User: The target is a transporter from Campylobacterota, possibly just one domain of it.

Target sequence: MSTLAATVESIQSNDGLNIVTFALGEQALSMVSLELDEALSVGSKCLLGVNASSVAIGKNLSGMLSYSNQLSARITAIESGELLARIVLDISGNRLESLITLASCKRLGLKRGDEVTALIKGTELSVSRVLA

Starting minibinder: HRMTKDDIAQLRFMADVREDFEGALEFVQVQQRRLRRLSGGGSRYVEEFRRMYDEREREIYAELRELDAERRDFVAARQ

Co-folded model of the target and the binder:
Amino acid sequence: MSTLAATVESIQSNDGLNIVTFALGEQALSMVSLELDEALSVGSKCLLGVNASSVAIGKNLSGMLSYSNQLSARITAIESGELLARIVLDISGNRLESLITLASCKRLGLKRGDEVTALIKGTELSVSRVLA
Amino acid sequence: HRMTKDDIAQLRFMADVREDFEGALEFVQVQQRRLRRLSGGGSRYVEEFRRMYDEREREIYAELRELDAERRDFVAARQ
Repeated sequence: MSTLAATVESIQSNDGLNIVTFALGEQALSMVSLELDEALSVGSKCLLGVNASSVAIGKNLSGMLSYSNQLSARITAIESGELLARIVLDISGNRLESLITLASCKRLGLKRGDEVTALIKGTELSVSRVLA
Repeated sequence: HRMTKDDIAQLRFMADVREDFEGALEFVQVQQRRLRRLSGGGSRYVEEFRRMYDEREREIYAELRELDAERRDFVAARQ
């Protein structure tokens, strides 16, 4: 599981649904949850968690996507197996991993140094730890 | 017939991938437990989130089954 260091910018709640926006350097993240840690408030510094299989990659995108989280990233490493590839990303100084099929890796022509978009649903983010 | 260094590296990669899917499954199961606690609390979103995480769970189990089958085939081909 990858962790991202982020600061809470806003919390919006309605009918038990919570939408939390975080700052991640110059970028923003959105988390959707039905329960929040009691310590979480605007200005809280957090470690966010996401599993590599929940991180999709877009390259040379055009049009609009429904993903709440579309993060500018650079590929720093690729580890390939026979059927799957692990893609290591740098996102505003944070390390994030993505797990995709080797066929997708090849179809996208992914290479170290590529600038790509990391795609994460807000429902697949979690707060691993509230720091302060 | 013995496994090469490359074969051992592939088995390690498969194990690392399996750990990631297991972590994803644990995340989903945590969300499912939260949703069971919230049932009857009046939130209109509980049922939709429950269906979403149930579907995600089925996807992860399918990935784990496929990965386990691939590992078995990989090992069998090297006997």

All structures and outcomes here are computed predictions, not assay results.

In the first round, binder Q10 grazes target S80, G81 and E82, and binder D20 grazes target M1, N51 and A52. Predict the consequence of Q10T+D20E for target engagement.

Model: Probably weaker engagement, so the parent stays. T10 makes no steady contact. E20 hydrogen-bonds to the target's A52 backbone but sits near target E97, where repulsion may offset that bond.

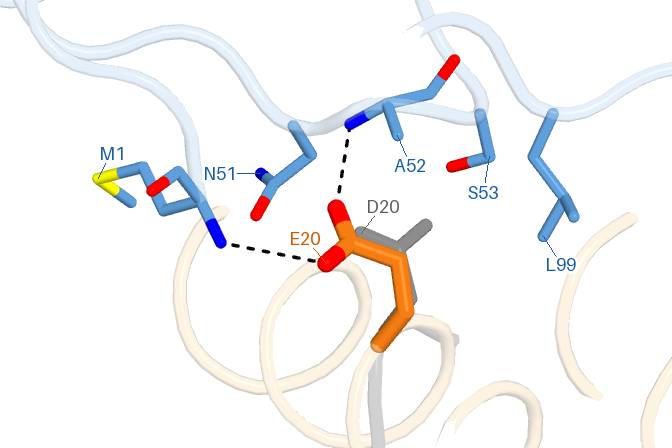
D20E near target N51, A52 and S53, with the old side chain gray, the new one orange and target residues blue. Dashes in these pictures mark polar contacts in a single prediction; only those that persist from model to model count as bonds in the text.

User: Binder Q10 and F74 both brush target E82. Is Q10M+F74W worth it?

Model: Probably not; binding is predicted to fall. M10 packs against target G81 and E82, and W74 hydrogen-bonds to E82. However, binder R44 loses its salt bridge to target D15, which may outweigh those gains.

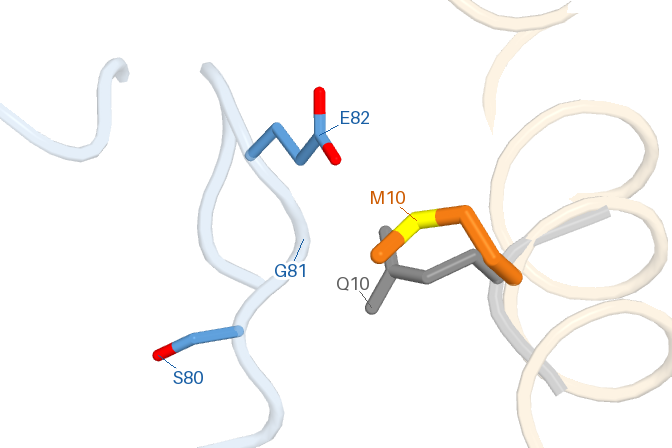
Q10M beside target S80, G81 and E82.

User: Binder H1 has no steady contact, while L35 and V46 skim target L34. How's binding affected by H1N+L35V+V46L?

Model: Positively, in the prediction, and this becomes the parent. The substituted positions touch the target much as before. Binder R34 gains a hydrogen bond to target S33 and binder F49 leaves target V32, but the contacts don't clearly explain the gain.

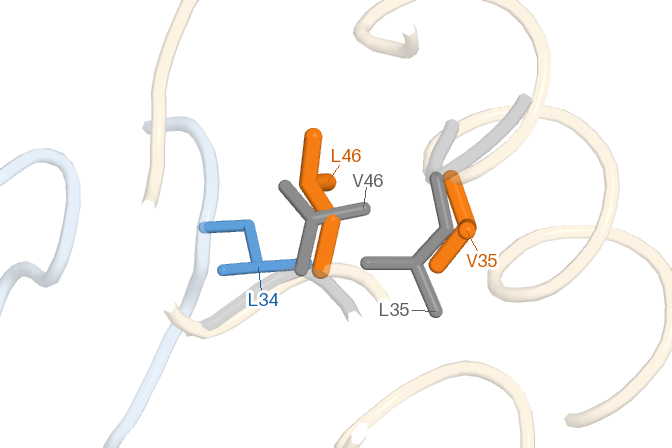
L35V+V46L beside target L34.

User: Binder Q10 now hydrogen-bonds to the target's S80 backbone, and binder Y45 rests on target D15 and L17. What does Q10Y+Y45T do to engagement?

Model: It probably weakens it greatly. Y10 lies against target G81 and E82, but T45 loses steady contact and binder F13 slips off target S80 and A85. Threonine is likely too short to replace the ring at 45.

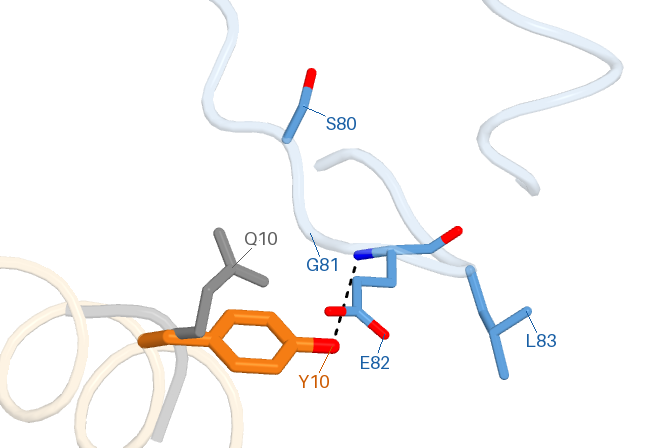
Q10Y with target S80 through L83.

User: Binder G23 barely reaches target N51, and binder Y53 hydrogen-bonds to the target's T123 backbone. Is G23S+Y53V worthwhile?

Model: Probably not; a large drop in binding is predicted. S23 gains a hydrogen bond to target N51, but V53 has no steady contact, and binder D20 loses a salt bridge to target R86. Losing tyrosine's reach and hydroxyl is a plausible cause.

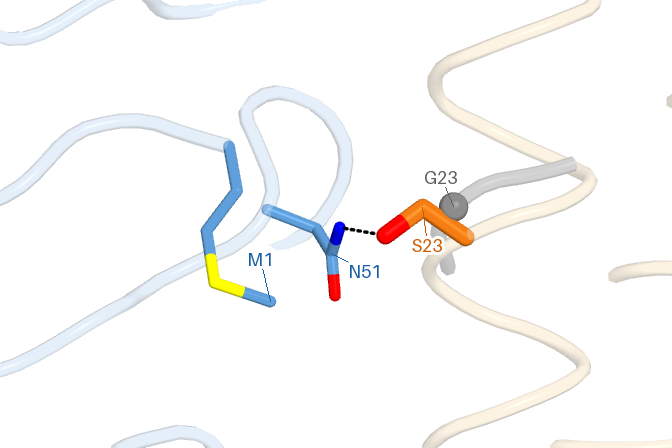
G23S near target M1 and N51.

User: Binder V17 sits on target L99. Binder R34 hydrogen-bonds to target S33 and forms a salt bridge with E35. How does binding respond to V17W+R34N?

Model: Very negatively, as modelled. W17 spreads across target L84, L99 and I100, while N34 hardly reaches target E35. Binder D20 again loses target R86. The missing charge at 34 could be responsible, as could tryptophan's bulk displacing its neighbours.

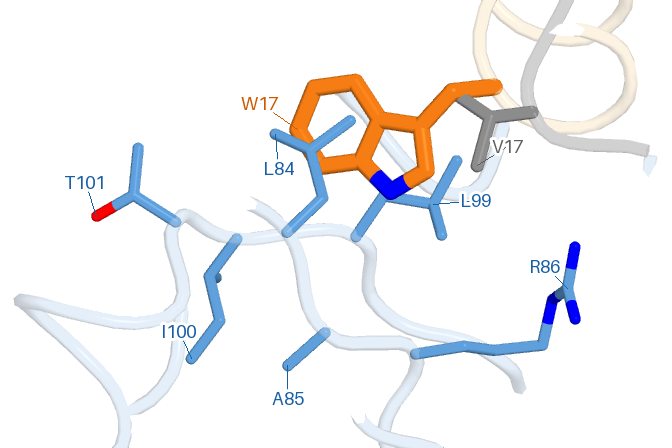
V17W among target L84, L99 and I100.

User: Binder F13 covers target E79, S80, G81, L84 and A85. Binder D20 pairs with target R86, R34 with target E35, and F74 grazes target E82. Predict the consequence of F13I+D20E+R34K+F74Y.

Model: Probably much weaker engagement. E20 keeps its salt bridge and Y74 still makes only glancing contact. I13 merely brushes target S80 and G81, and K34 loses arginine's salt bridge and hydrogen bond. Those two losses are the likeliest causes.

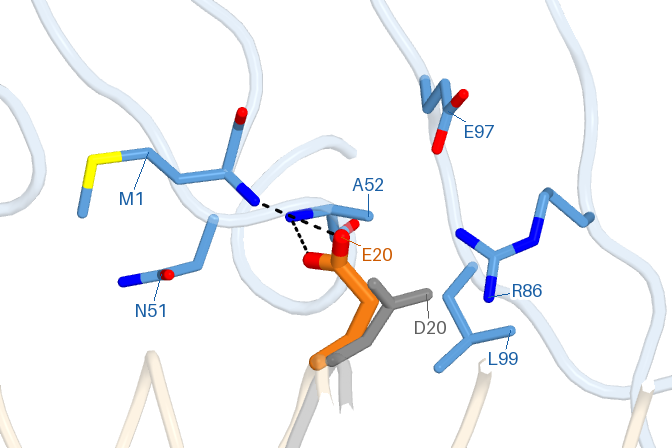
D20E with target M1, A52, R86 and E97.

User: Binder F21 packs against target S53, L84 and L99, binder A24 against target N51, and binder Y53 bonds to target T123. Would F21I+A24L+Y53Q pay off?

Model: Probably not; predicted binding falls steeply. L24 reaches target N51 and S53, but I21 retains only target L99, and Q53 loses the hydrogen bond. Both aromatic rings may be needed to span these gaps.

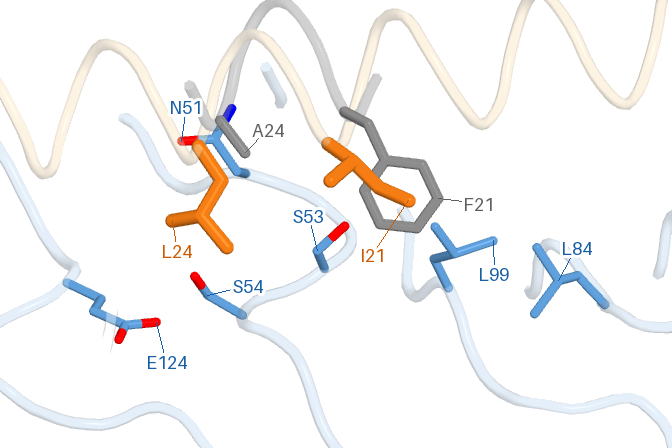
A24L+F21I near target N51, S53, L84 and L99.

User: Binder D16 lies near target E79, and binder E70 lies near target E82 while touching L83. What's the effect of D16S+E70F on binding?

Model: Positive, by prediction, making this the new parent. S16 hydrogen-bonds to target R86, and F70 packs against target E82 and L83. Each substitution removes an acid from beside another acid, which likely helps, though their shares can't be separated.

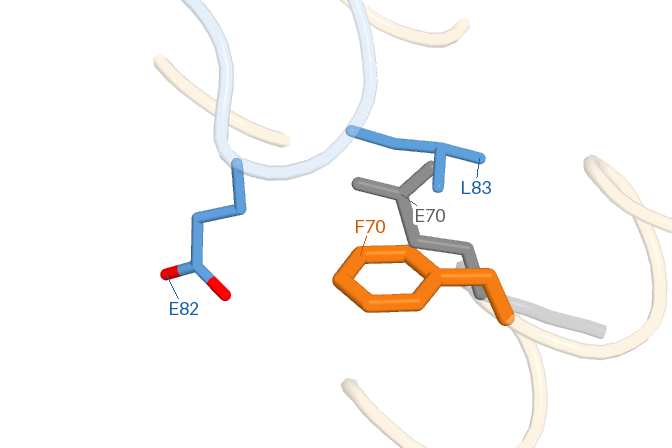
E70F beside target E82 and L83.

User: Binder Q10 now touches target G81 and bonds to the E82 backbone. Binder F13 covers its usual patch, R37 pairs with target E35, and E66 has no steady contact. What engagement would you predict for Q10N+F13Y+R37N+E66D?

Model: Probably far weaker. N10 barely reaches the target, while N37 and D66 make no steady contact. Y13 hydrogen-bonds to the target backbone at E79, L84 and R86 but gives up packing on S80, L84 and A85. The new bonds may not repay the lost packing and salt bridge.

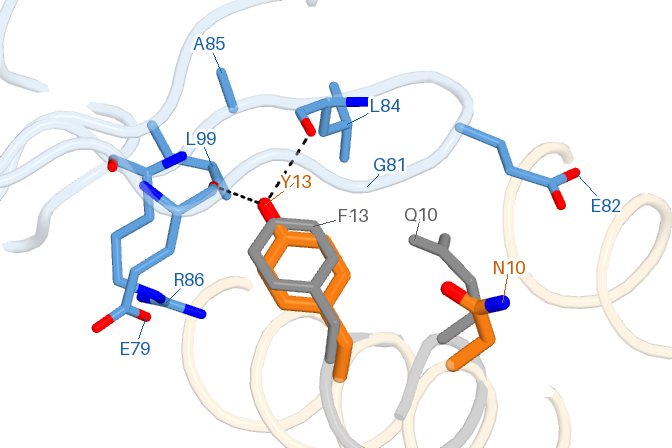
F13Y+Q10N near target E79, G81, E82, L84 and R86.

User: Binder D20 pairs with target R86, G23 grazes target N51, A24 rests against N51, and R78 has no steady contact. Is D20E+G23A+A24V+R78E worth trying?

Model: Probably not; binding is expected to drop sharply. Contacts at 23, 24 and 78 hardly change. E20 trades target R86 for backbone bonds to target A52 and S53, while binder R56 loses a hydrogen bond to S53. The longer acid may disturb this polar network.

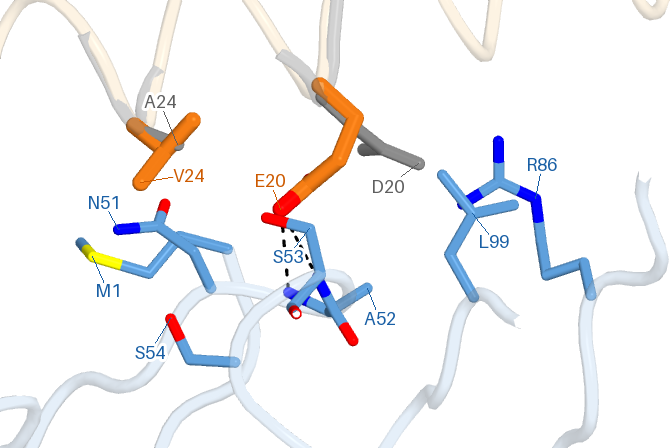
D20E+A24V near target N51, A52, S53 and R86.

User: Binder A24 contacts target N51, F27 lies on target E124 and S126, and R44 pairs with target D15. How's binding affected by A24G+F27P+R44V?

Model: Very negatively, in the prediction. No reliable bound arrangement emerges, so new contacts can't be described. Glycine and proline both tend to destabilize helices, so the binder's first helix may suffer, and valine cannot form a salt bridge.

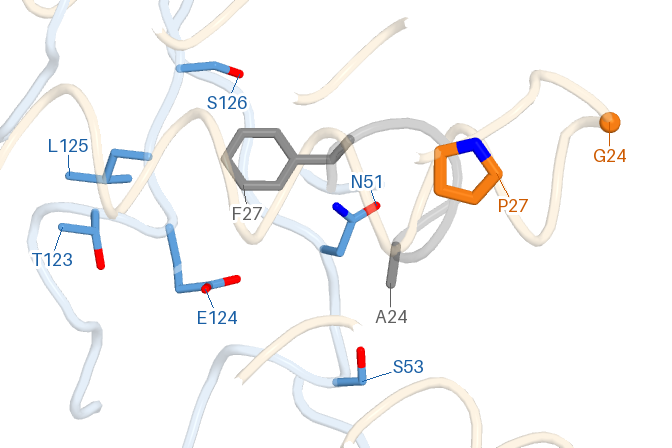
F27P+A24G laid onto the parent's pose, near target N51, E124 and S126.

User: Binder Q10 touches target G81 and E82, R34 engages target S33, L34 and E35, and binder L38 packs against target L34. Predict the consequence of Q10M+R34K+L38K.

Model: Probably much weaker engagement. M10 loses the backbone bond, K34 bonds to the target's E35 backbone without a salt bridge, and K38 makes only light contact. Lysine seems a poor replacement for either arginine's forked hydrogen-bonding group or leucine's nonpolar surface.

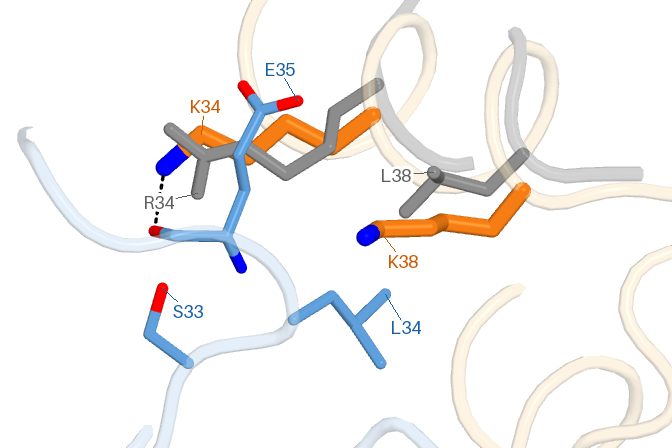
R34K+L38K beside target S33, L34 and E35.

User: Binder F13 spans target E79 to G81, L84 and A85, while binder F49 sits on target L17, L34 and T123. Is F13I+F49Y worth it?

Model: Probably not; a large loss of binding is predicted. Y49 keeps the same partners, but I13 holds only target E79 and G81, and binder L38 leaves target L34. Isoleucine likely can't cover what the flat ring does, though the added hydroxyl at 49 could also cost something.

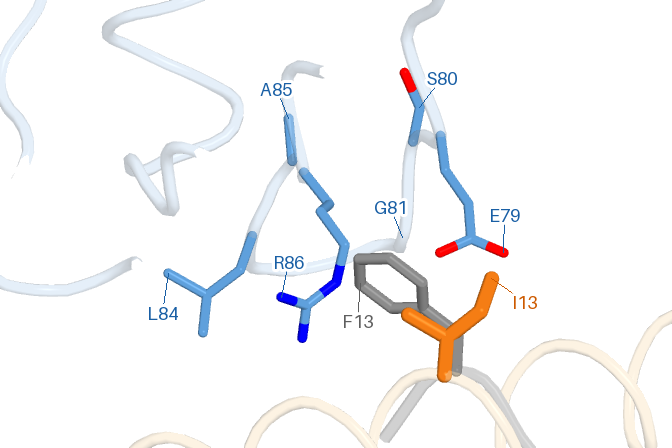
F13I near target E79, G81, L84 and A85.

User: Binder Q10 contacts target G81 and E82, V17 target L84 and L99, F21 those leucines plus target S53, and G23 skims target N51. How does Q10E+V17A+F21Y+G23N affect binding?

Model: Positively, as computed, so it becomes the parent. E10 keeps the backbone bond and adds packing on target E82 despite their like charges. A17 touches only target L99, Y21 keeps all three partners, and N23 still skims target N51. These small shifts don't single out a cause.

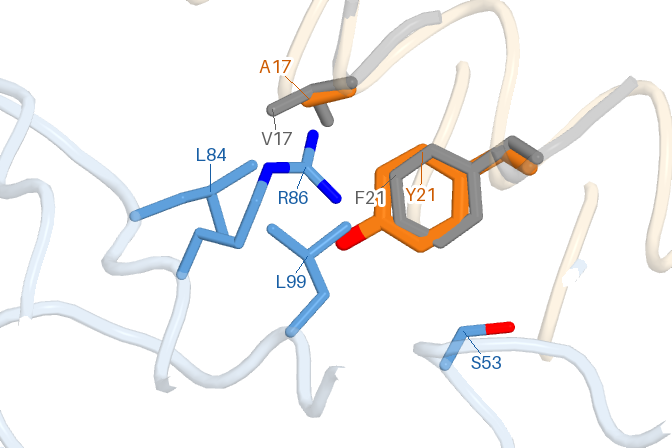
F21Y+V17A near target S53, L84 and L99.

User: Binder F13 now covers target E79, G81 and L84 through R86. Binder R37 pairs with target E35, and L67 brushes target L83 and L84. What should F13H+R37H+L67Y do to engagement?

Model: Probably weaken it greatly, leaving the parent unchanged. Y67 packs against target L84, and H13 bonds to the target's E79 backbone, but H13 leaves A85 and R86, and H37 loses the salt bridge. Histidine is likely too polar at 13, and too short and weakly charged at 37.

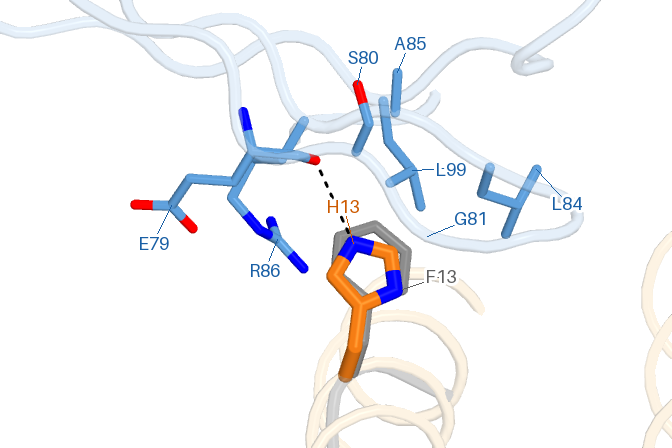
F13H near target E79, S80, G81 and L84.

User: Which design comes out best, and what does this target want?

Model: The best carries H1N+L35V+V46L, D16S+E70F and Q10E+V17A+F21Y+G23N. It is predicted to bind far better than the start, with a confidently modelled interface.

Final sequence: NRMTKDDIAELRFMASAREDYENALEFVQVQQRRVRRLSGGGSRYLEEFRRMYDEREREIYAELRELDAFRRDFVAARQ

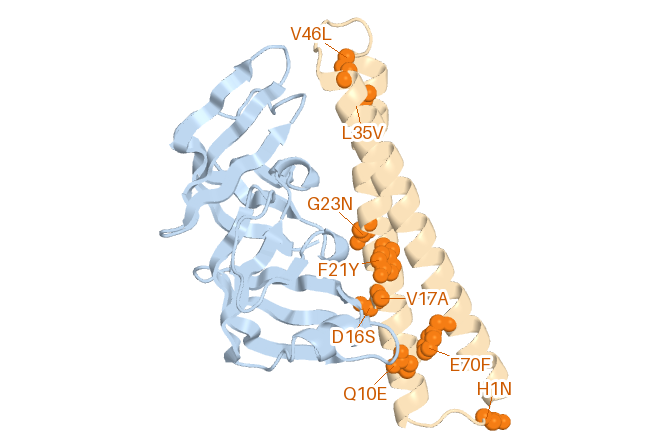
The final complex, with the target pale blue, the binder pale orange and side chains that differ from the start as orange spheres.

The predictions favor aromatic binder residues across the interface: F13 over target G81, L84 and A85, a ring at 21 on target L99, F27 on target E124, Y45 and F49 on target L17, and Y53 bonded to the target's T123 backbone. Binder L38 covers target L34, and a small nonpolar residue suffices at 17.

They also favor binder arginines facing the target's acids: R34 and R37 at E35, R44 at D15 and R56 at E124. Target R86 suits the binder's short D20 and neutral S16, while target E82 and L83 suit binder F70.

The predictions argue against acids at binder 16 and 70, although E10 is tolerated beside target E82. They also disfavor replacing F13, R34 or R37, lengthening D20, removing the rings at 21, 45 or 53, and putting proline in the first helix. Every substitution comes in combination, so these preferences are inferences, best supported where a pattern repeats, as at 13 and 34.